The target was a probable molybdenum cofactor guanylyltransferase from Thermaceae.

Target sequence: MEFSGAVLAGGQSRRFGQDKALYPYRGKPLLAWVLEGLAEASERFVVANRPYPIDALVYPDLWPGGGTMSGLHTALAQARHPWVAVAACDQPFLSRAYWRYLREHIQPGCLVVMAESKAGPEPLGALYHKSLEPLVLERLQGAHLKIQDLLETLPSVRLPVAELTPRFGEHLLANLNTLSELEALESGLDPLG

Starting binder sequence: MKLFEKFYGGISEDEVEELLEKVLRNNMKSFKRIEKKYGISFDDIYENYVKTFEKESEESGIFSKEEVKKILKEAEKLYKEFKKQ

Predicted structure:
């Protein structure tokens, strides 16, 4: 099926003092790895409030000030296909196979397909139906910015992380903080002390 | 833009400028598409873009003030081009 791929970027890590999307990982910025995972998308774009000199479309927030909710809204508004893969810029392990697996779980009446950890549903690394755009905008306009509250109201397919990691790797949903901890352990440093 | 050269290695200043122009041009195309689809004014979308870019650049420090001015000058050139369409 045809789908749109959106990467939400522009966040800055206070721990590392730099743009998360541009953090180097194995010779490339994290953003490049995330875009490679979306290579089967009919279109791919980055949502960011600053330009990146990359060979990809970069769209600013249409309704800024709402963090992840602003990025999600812009992804749904800009997407040309009904189903939209929405990834964080610092999750480099979301592979082509992972996105294919999520698309295989789209069901009638479902508006979201997402991983679910012990902490709850994972809002990034998920598929959203673009028909959600007006609802996300309403939440932005009303300053109801907690994405977990939105997700609790939506018909969804939830895929337990425990069932995903045997297929796609222990660190499937790893972000920049997790990568930095893994790198510290590999260098012989123990982040727990 | 020296920041991007640092992260991509080997990319020339001319290549950075070409990619930035392409991104800014595609933004203007998307703003016109959003205006047509949702009825949000092209001028309002552009104004929000400028305000957001300035605010985030100030907060992040990733671009110098002169780099921000250069990018916004190019954006304004493209904005005027697309406003006539």
């Amino acid at each position: 099926m045809e789908f749109s791929g959106a990467v939400l970027a522009g966040g800055q890590s206070r721990r590392f003092g730099q743009d998360k999307a541009l953090y180097p990982y194995r010779g490339k910025p994290l953003l490049a790895w995330v875009l490679e995972g979306l290579a089967e998308a009919s279109e791919r774009f980055v949502v960011a409030n600053r330009p990146y000199p990359i060979d990809a479309l970069v769209y600013p927030d249409l309704w800024p000030g709402g963090g992840t909710m602003s990025g999600l809204h812009t992804a749904l508004a800009q997407a040309r296909h009904p189903w939209v893969a929405v990834a964080a810029c610092d999750q480099p392990f979301l592979s082509r196979a992972y996105w294919r697996y999520l698309r295989e779980h789209i069901q009638p009446g479902c508006l979201v397909v997402m991983a679910e950890s012990k902490a709850g549903p994972e809002p990034l690394g998920a598929l959203y139906h673009k028909s959600l755009e007006p609802l996300v905008l309403e939440r932005l306009q009303g300053a109801h910015l907690k994405i977990q509250d939105l997700l609790e109201t939506l018909p969804s397919v939830r895929l337990p992380v425990a069932e995903l990691t045997p297929r796609f790797g222990e660190h499937l949903l790893a972000n920049l903080n997790t990568l930095s901890e893994l790198e510290a352990l590999e260098s012989g440093l123990d982040p727990l002390g | 833009m020296k920041l991007f050269e640092k992260f991509y290695g080997g990319i020339s200043e001319d290549e950075v400028e070409e990619l930035l122009e392409k991104v800014l041009r595609n933004n203007m195309k998307s703003f016109k598409r959003i205006e047509k689809k949702y009825g949000i004014s092209f001028d309002d979308i552009y104004e929000n873009y400028v305000k957001t870019f300035e605010k985030e650049s100030e907060e992040s420090g990733i671009f110098s003030k002169e780099e921000v001015k250069k990018i916004l000058k190019e954006a304004e050139k493209l904005y005027k081009e697309f406003k006539k369409q």

All structures and effects on binding described here were computed, and none was measured experimentally.

The first design combined F7Y and E56S and was predicted to bind far more weakly than the starting binder, which remained the running best. Binder F7 had rested against target L22, while binder E56 had touched and hydrogen-bonded to target N49. A shorter serine might have lost that bond, but the complex could not be modelled reliably, and neither substitution could be singled out.

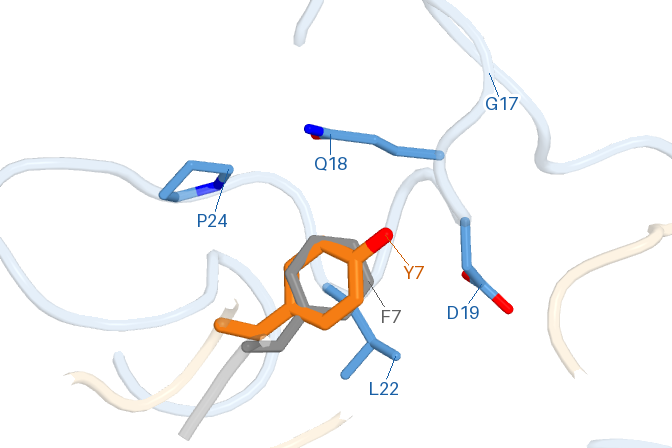
F7Y near target D19, L22 and P24, with the old side chain in gray, the new one in orange and target residues in blue. In every panel, a dashed line is a polar contact in that particular model; the text follows the consensus of the predictions, so the two can differ.

Together, F4K and Y8M were predicted to improve binding, and this design became the running best. Binder F4 had lain against target L22, Y52 and P53, and binder Y8 against target I54, yet neither replacement kept a consistent contact. Instead, binder F7 gained target Y52 and P53, and binder L24 reached target P51. This repacking may have outweighed the losses.

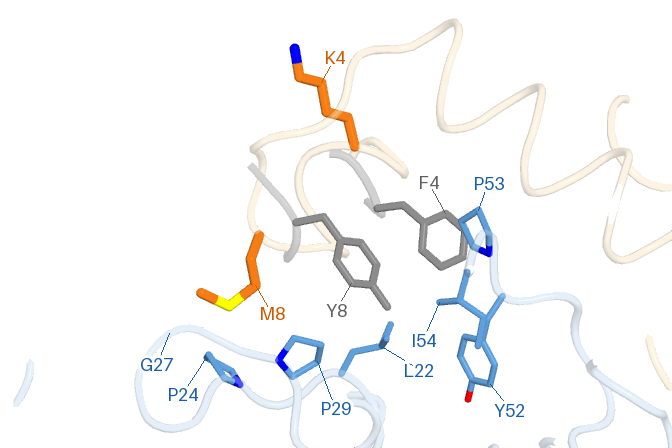
F4K and Y8M near target L22, Y52, P53 and I54.

T52V was predicted to impair binding and was dropped. Valine kept threonine's contact with target N49 and added target P64, while binder S30 gained a hydrogen bond to target Q78. These gains did not explain the decline, although removing a hydroxyl beside a polar asparagine may have carried a cost.

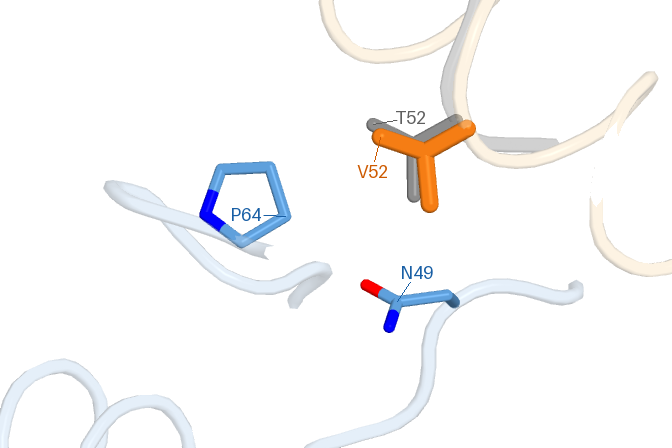
T52V beside target N49 and P64.

With S60D, the binder was predicted to bind more tightly, making this the running best. Serine had only grazed target Q12 and R50. Aspartate lay against target R14 and formed salt bridges with both R14 and R50, so the gain probably came from placing a negative charge beside two positive ones.

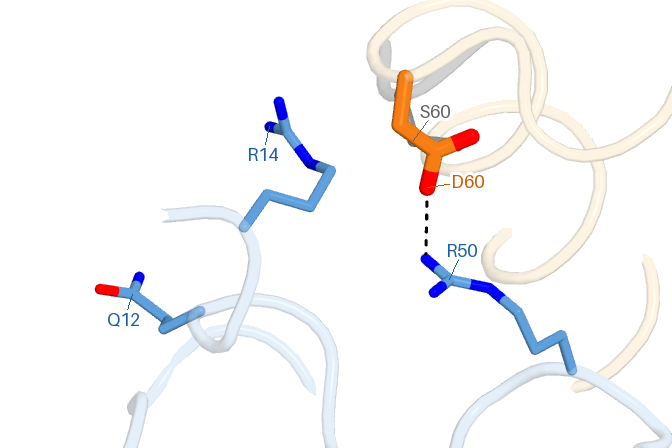
S60D among target Q12, R14 and R50.

The reversion K4F was predicted to leave binding about the same, and K4 stayed. Phenylalanine recovered its contacts with target L22, Y52 and P53, but binder F7 lost target P53 and binder E56 lost a salt bridge to target R50. The two phenylalanines appeared to compete for one patch, with little net benefit.

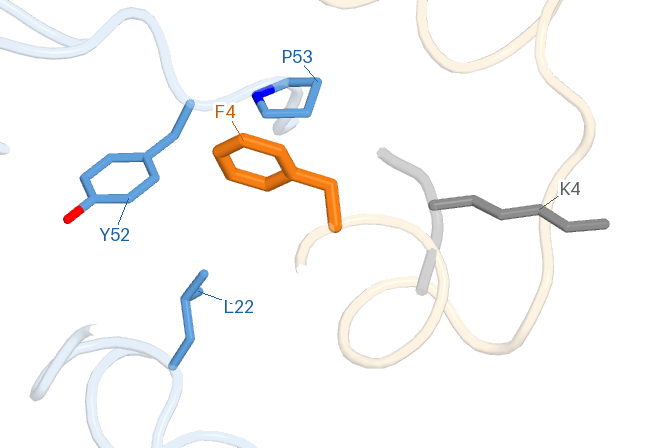
K4F beside target L22, Y52 and P53.

A large loss of binding was predicted for L19T, which was discarded. Leucine, on the binder's second helix, had touched target P53, I54 and D55, and threonine kept only P53 and I54. The smaller, more polar side chain probably covered this largely nonpolar stretch less well, and its branching near the backbone may have suited the helix poorly.

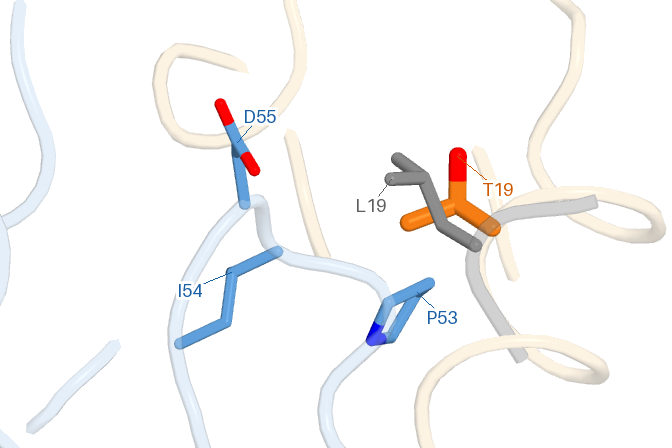
L19T against target P53, I54 and D55.

R33M with E56H was predicted to impair binding severely and was not kept. Binder R33 had hydrogen-bonded to target Q78, though it also sat near the like charge of target R80. Binder E56 had a hydrogen bond to target N49 and a salt bridge to R50. Relieving the repulsion may not have repaid the loss of these polar links, but no reliable placement of the binder emerged to show this.

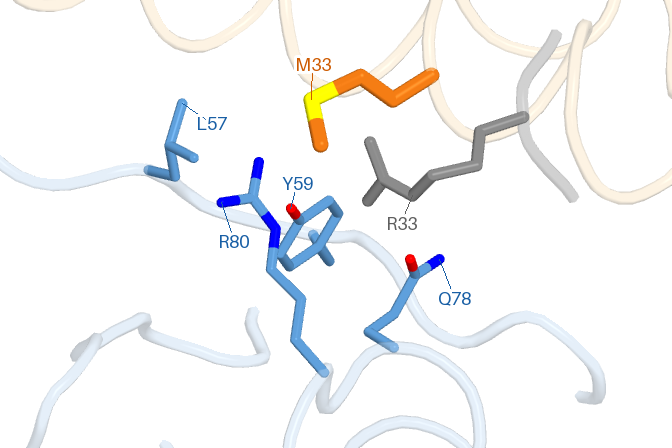
R33M near target L57, Y59, Q78 and R80.

The design carrying L20M and D60L was predicted to bind much more weakly, leaving the running best unchanged. Methionine retained leucine's contacts with target P51 and P53 and added Y52. At binder position 60, leucine touched target Q12 and R50 but could not replace the salt bridges to R14 and R50. Given the earlier S60D result, the lost charge was the likelier cause, though it was not isolated.

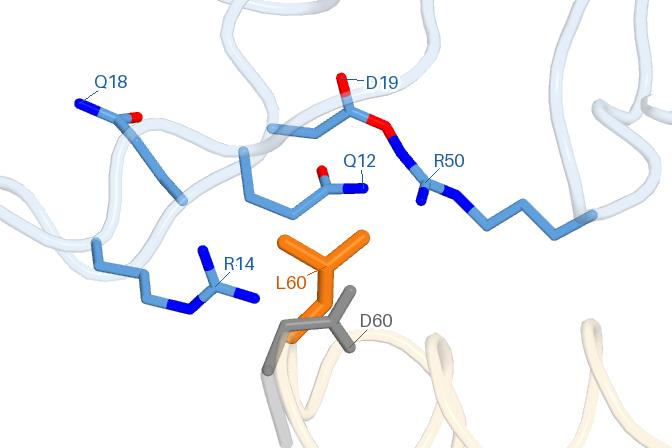
D60L among target Q12, R14 and R50.

M8Y and V23A were together predicted to improve binding, and both entered the running best. Methionine had scarcely reached target P29, whereas the restored tyrosine lay against P29 and P53 and hydrogen-bonded to the P53 backbone. Binder V23 had touched target P51 and V58; alanine met P51, Y52 and P53 as the binder shifted.

In the new position, binder N26 hydrogen-bonded to the backbone of target A56, and binder N27 and S30 to that of target V58. Binder V16 lost target P53, and binder L19 lost target I54 and D55. The smaller alanine may have let the helix settle against the target loop, but its share could not be separated from the tyrosine's.

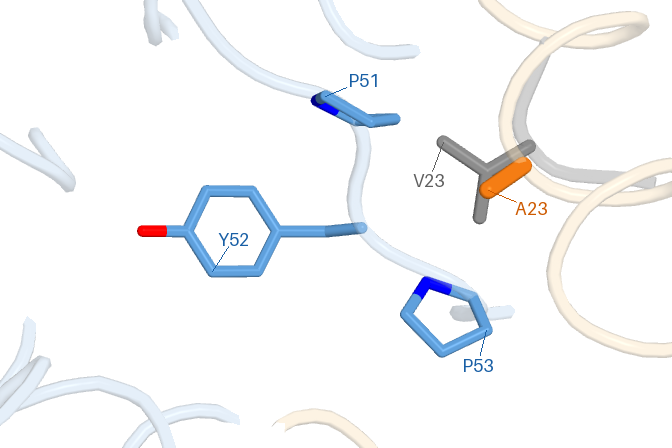
V23A beside target P51, Y52 and P53, with the old binder laid onto the new pose.

Pairing K6M with E56I was predicted to weaken binding greatly, so neither was retained. Methionine made firmer contact with target L22 than lysine had. Isoleucine touched target R50 but gave up glutamate's hydrogen bond to target N49. Binder F7 gained target P29 while binder Y8 lost both P29 and P53, so disruption at either site could have contributed.

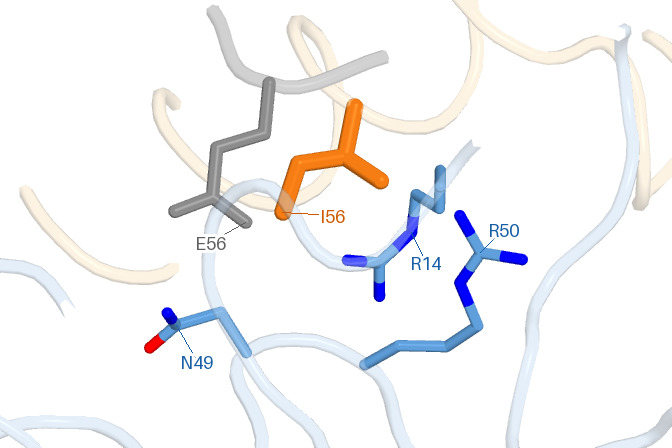
E56I near target R14, N49 and R50.

Little change in binding was predicted for T52V with L78V, and the running best stood. Valine at binder position 52 again added target P64 to the N49 contact, while position 78, on the binder's fourth helix, had no lasting target contact with either side chain. Binder Y8 lost its hold on target P53, so that interaction was apparently dispensable here or offset.

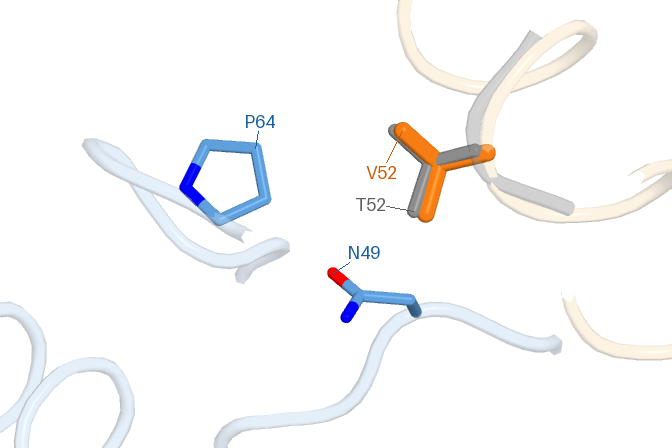
T52V next to target N49 and P64.

When T52V was combined with E54I, the binder was predicted to bind far more weakly, and the pair was set aside. Binder position 52 still touched target N49, and position 54 made no consistent contact before or after. Binder A23 lost target P51, Y52 and P53, which may have outweighed new polar links from binder R33 to target Y59 and binder E56 to target R50.

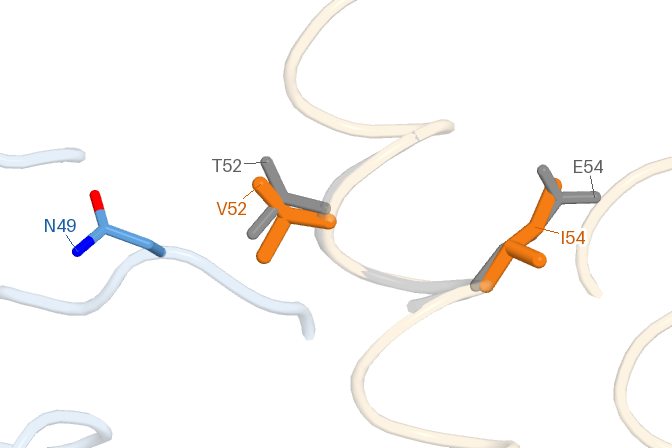
T52V and E54I with target N49, the old binder laid onto the new pose.

V16L with T52V was also predicted to impair binding greatly and was dropped. Neither valine nor leucine at binder position 16 held a target contact, and position 52 stayed against target N49. Binder N27 lost its hydrogen bond to the target V58 backbone, and binder E56 no longer lay against target N49, suggesting an indirect disturbance of the fit.

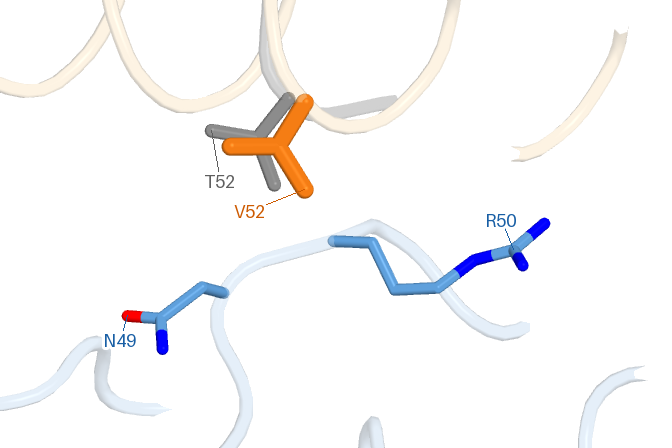
T52V near target N49 and R50, with the old binder laid onto the new pose.

For F31A and F63L, the prediction was much weaker binding, and neither was carried forward. Binder F31 had covered target P60, and binder F63 had brushed target R50; neither replacement maintained contact. The binder shifted, bringing its Y49 onto target P60 and its R33 to target Q78, but losing the backbone hydrogen bonds made by its Y8 and S30. Removing two aromatic rings may have loosened both the interface and the binder's own packing.

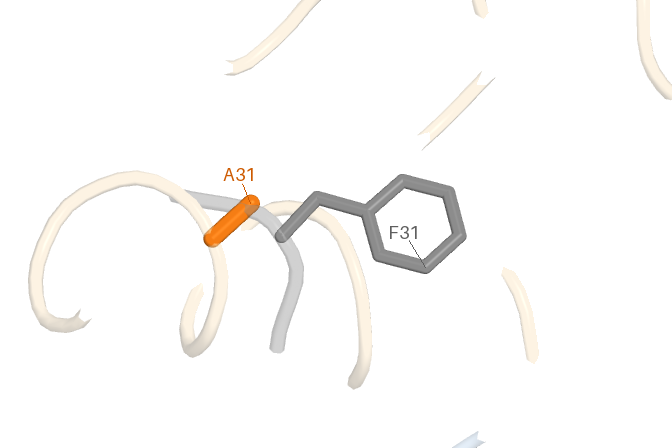
F31A, with the old binder laid onto the new pose and no target residue close enough to be drawn.

K6I alone was predicted to impair binding sharply and was discarded. Where lysine had only skimmed target L22, isoleucine met both L22 and P29. Binder F7 moved from target P53 to P29, and binder Y8 exchanged target P29 and its P53 hydrogen bond for contacts with target P24. As with K6M, a nonpolar residue here seemed to draw the neighbouring aromatics away from their previous sites.

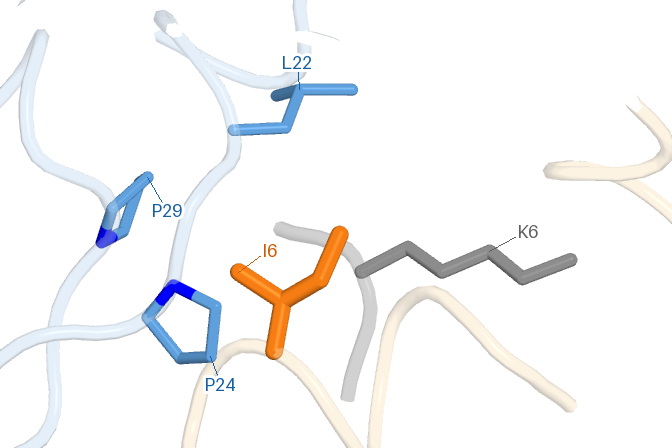
K6I near target L22, P24 and P29.

The N27Y design was predicted to bind far more weakly, so asparagine stayed. It had hydrogen-bonded to the target V58 backbone. Tyrosine instead bonded to the backbone of target A48 and R50 and touched R50, P51, V58 and P60. However, binder Y8 lost its bond to target P53, binder A23 lost P53 too, and binder R33 lost target L57. The bulky ring probably made its contacts at the expense of the surrounding fit.

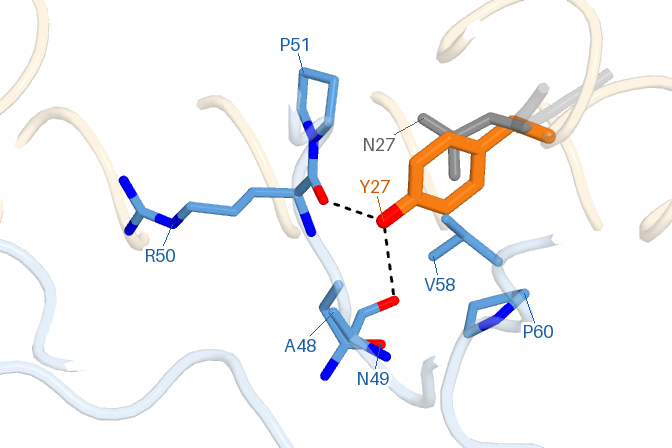
N27Y among target A48, R50, P51, V58 and P60.

Combining N27S and F63V was predicted to impair binding substantially, and the running best was kept. Serine hardly reached target V58 and lost the backbone hydrogen bond, while valine, like phenylalanine, only grazed target R50. Binder L19 lost target P53 and binder A23 lost target P51 and Y52, despite gains elsewhere that included a salt bridge from binder K22 to target D55. Alongside N27Y, this suggested that asparagine's length suited the site, although F63V may have contributed.

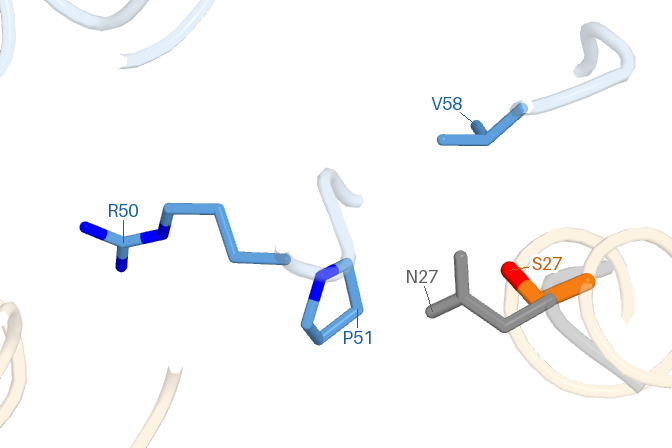
N27S near target R50, P51 and V58.

The overall best design was the one produced by M8Y and V23A. It differed from the start by F4K, V23A and S60D, with Y8 restored, and was predicted to bind far more tightly, through a confidently modelled interface.

Final binder sequence: MKLKEKFYGGISEDEVEELLEKALRNNMKSFKRIEKKYGISFDDIYENYVKTFEKESEEDGIFSKEEVKKILKEAEKLYKEFKKQ

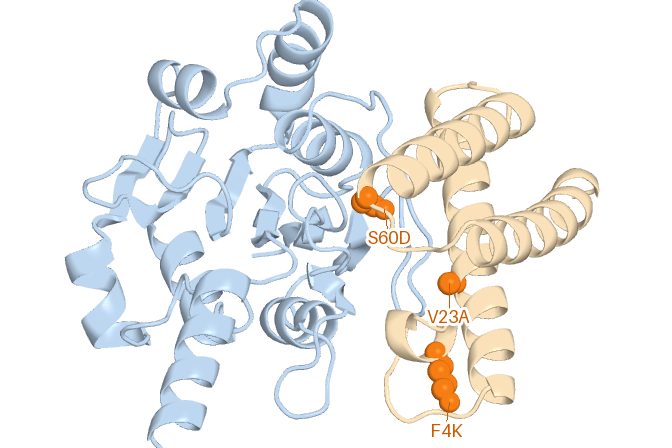
The final complex, with the target in pale blue, the binder in pale orange and side chains that differ from the start as orange spheres.

Overall, the predictions favored a binder helix fitted closely along the target loop from N49 to L62. Nonpolar side chains at binder F7, Y8, L19, A23 and L24 covered the target's P51–P53 patch, with a small residue at 23 in the best design. Binder F31, I34 and Y38 covered the stretch from target Y59 to L62. Compact polar side chains at binder N26, N27 and S30 bonded to the loop's exposed backbone. On the polar flank, the predictions favored acidic residues: binder D60 paired with target R50, and binder E56, replaced only in paired substitutions, hydrogen-bonded to target N49.

The predictions disfavored threonine at binder position 19, nonpolar residues at 6, a bulky ring at 27, and designs that removed the acids at 56 or 60 or the aromatics at 31 and 63. Valine at 52 never came with a predicted gain. Extra contacts at one position were a poor guide when they displaced neighbouring residues from the target loop.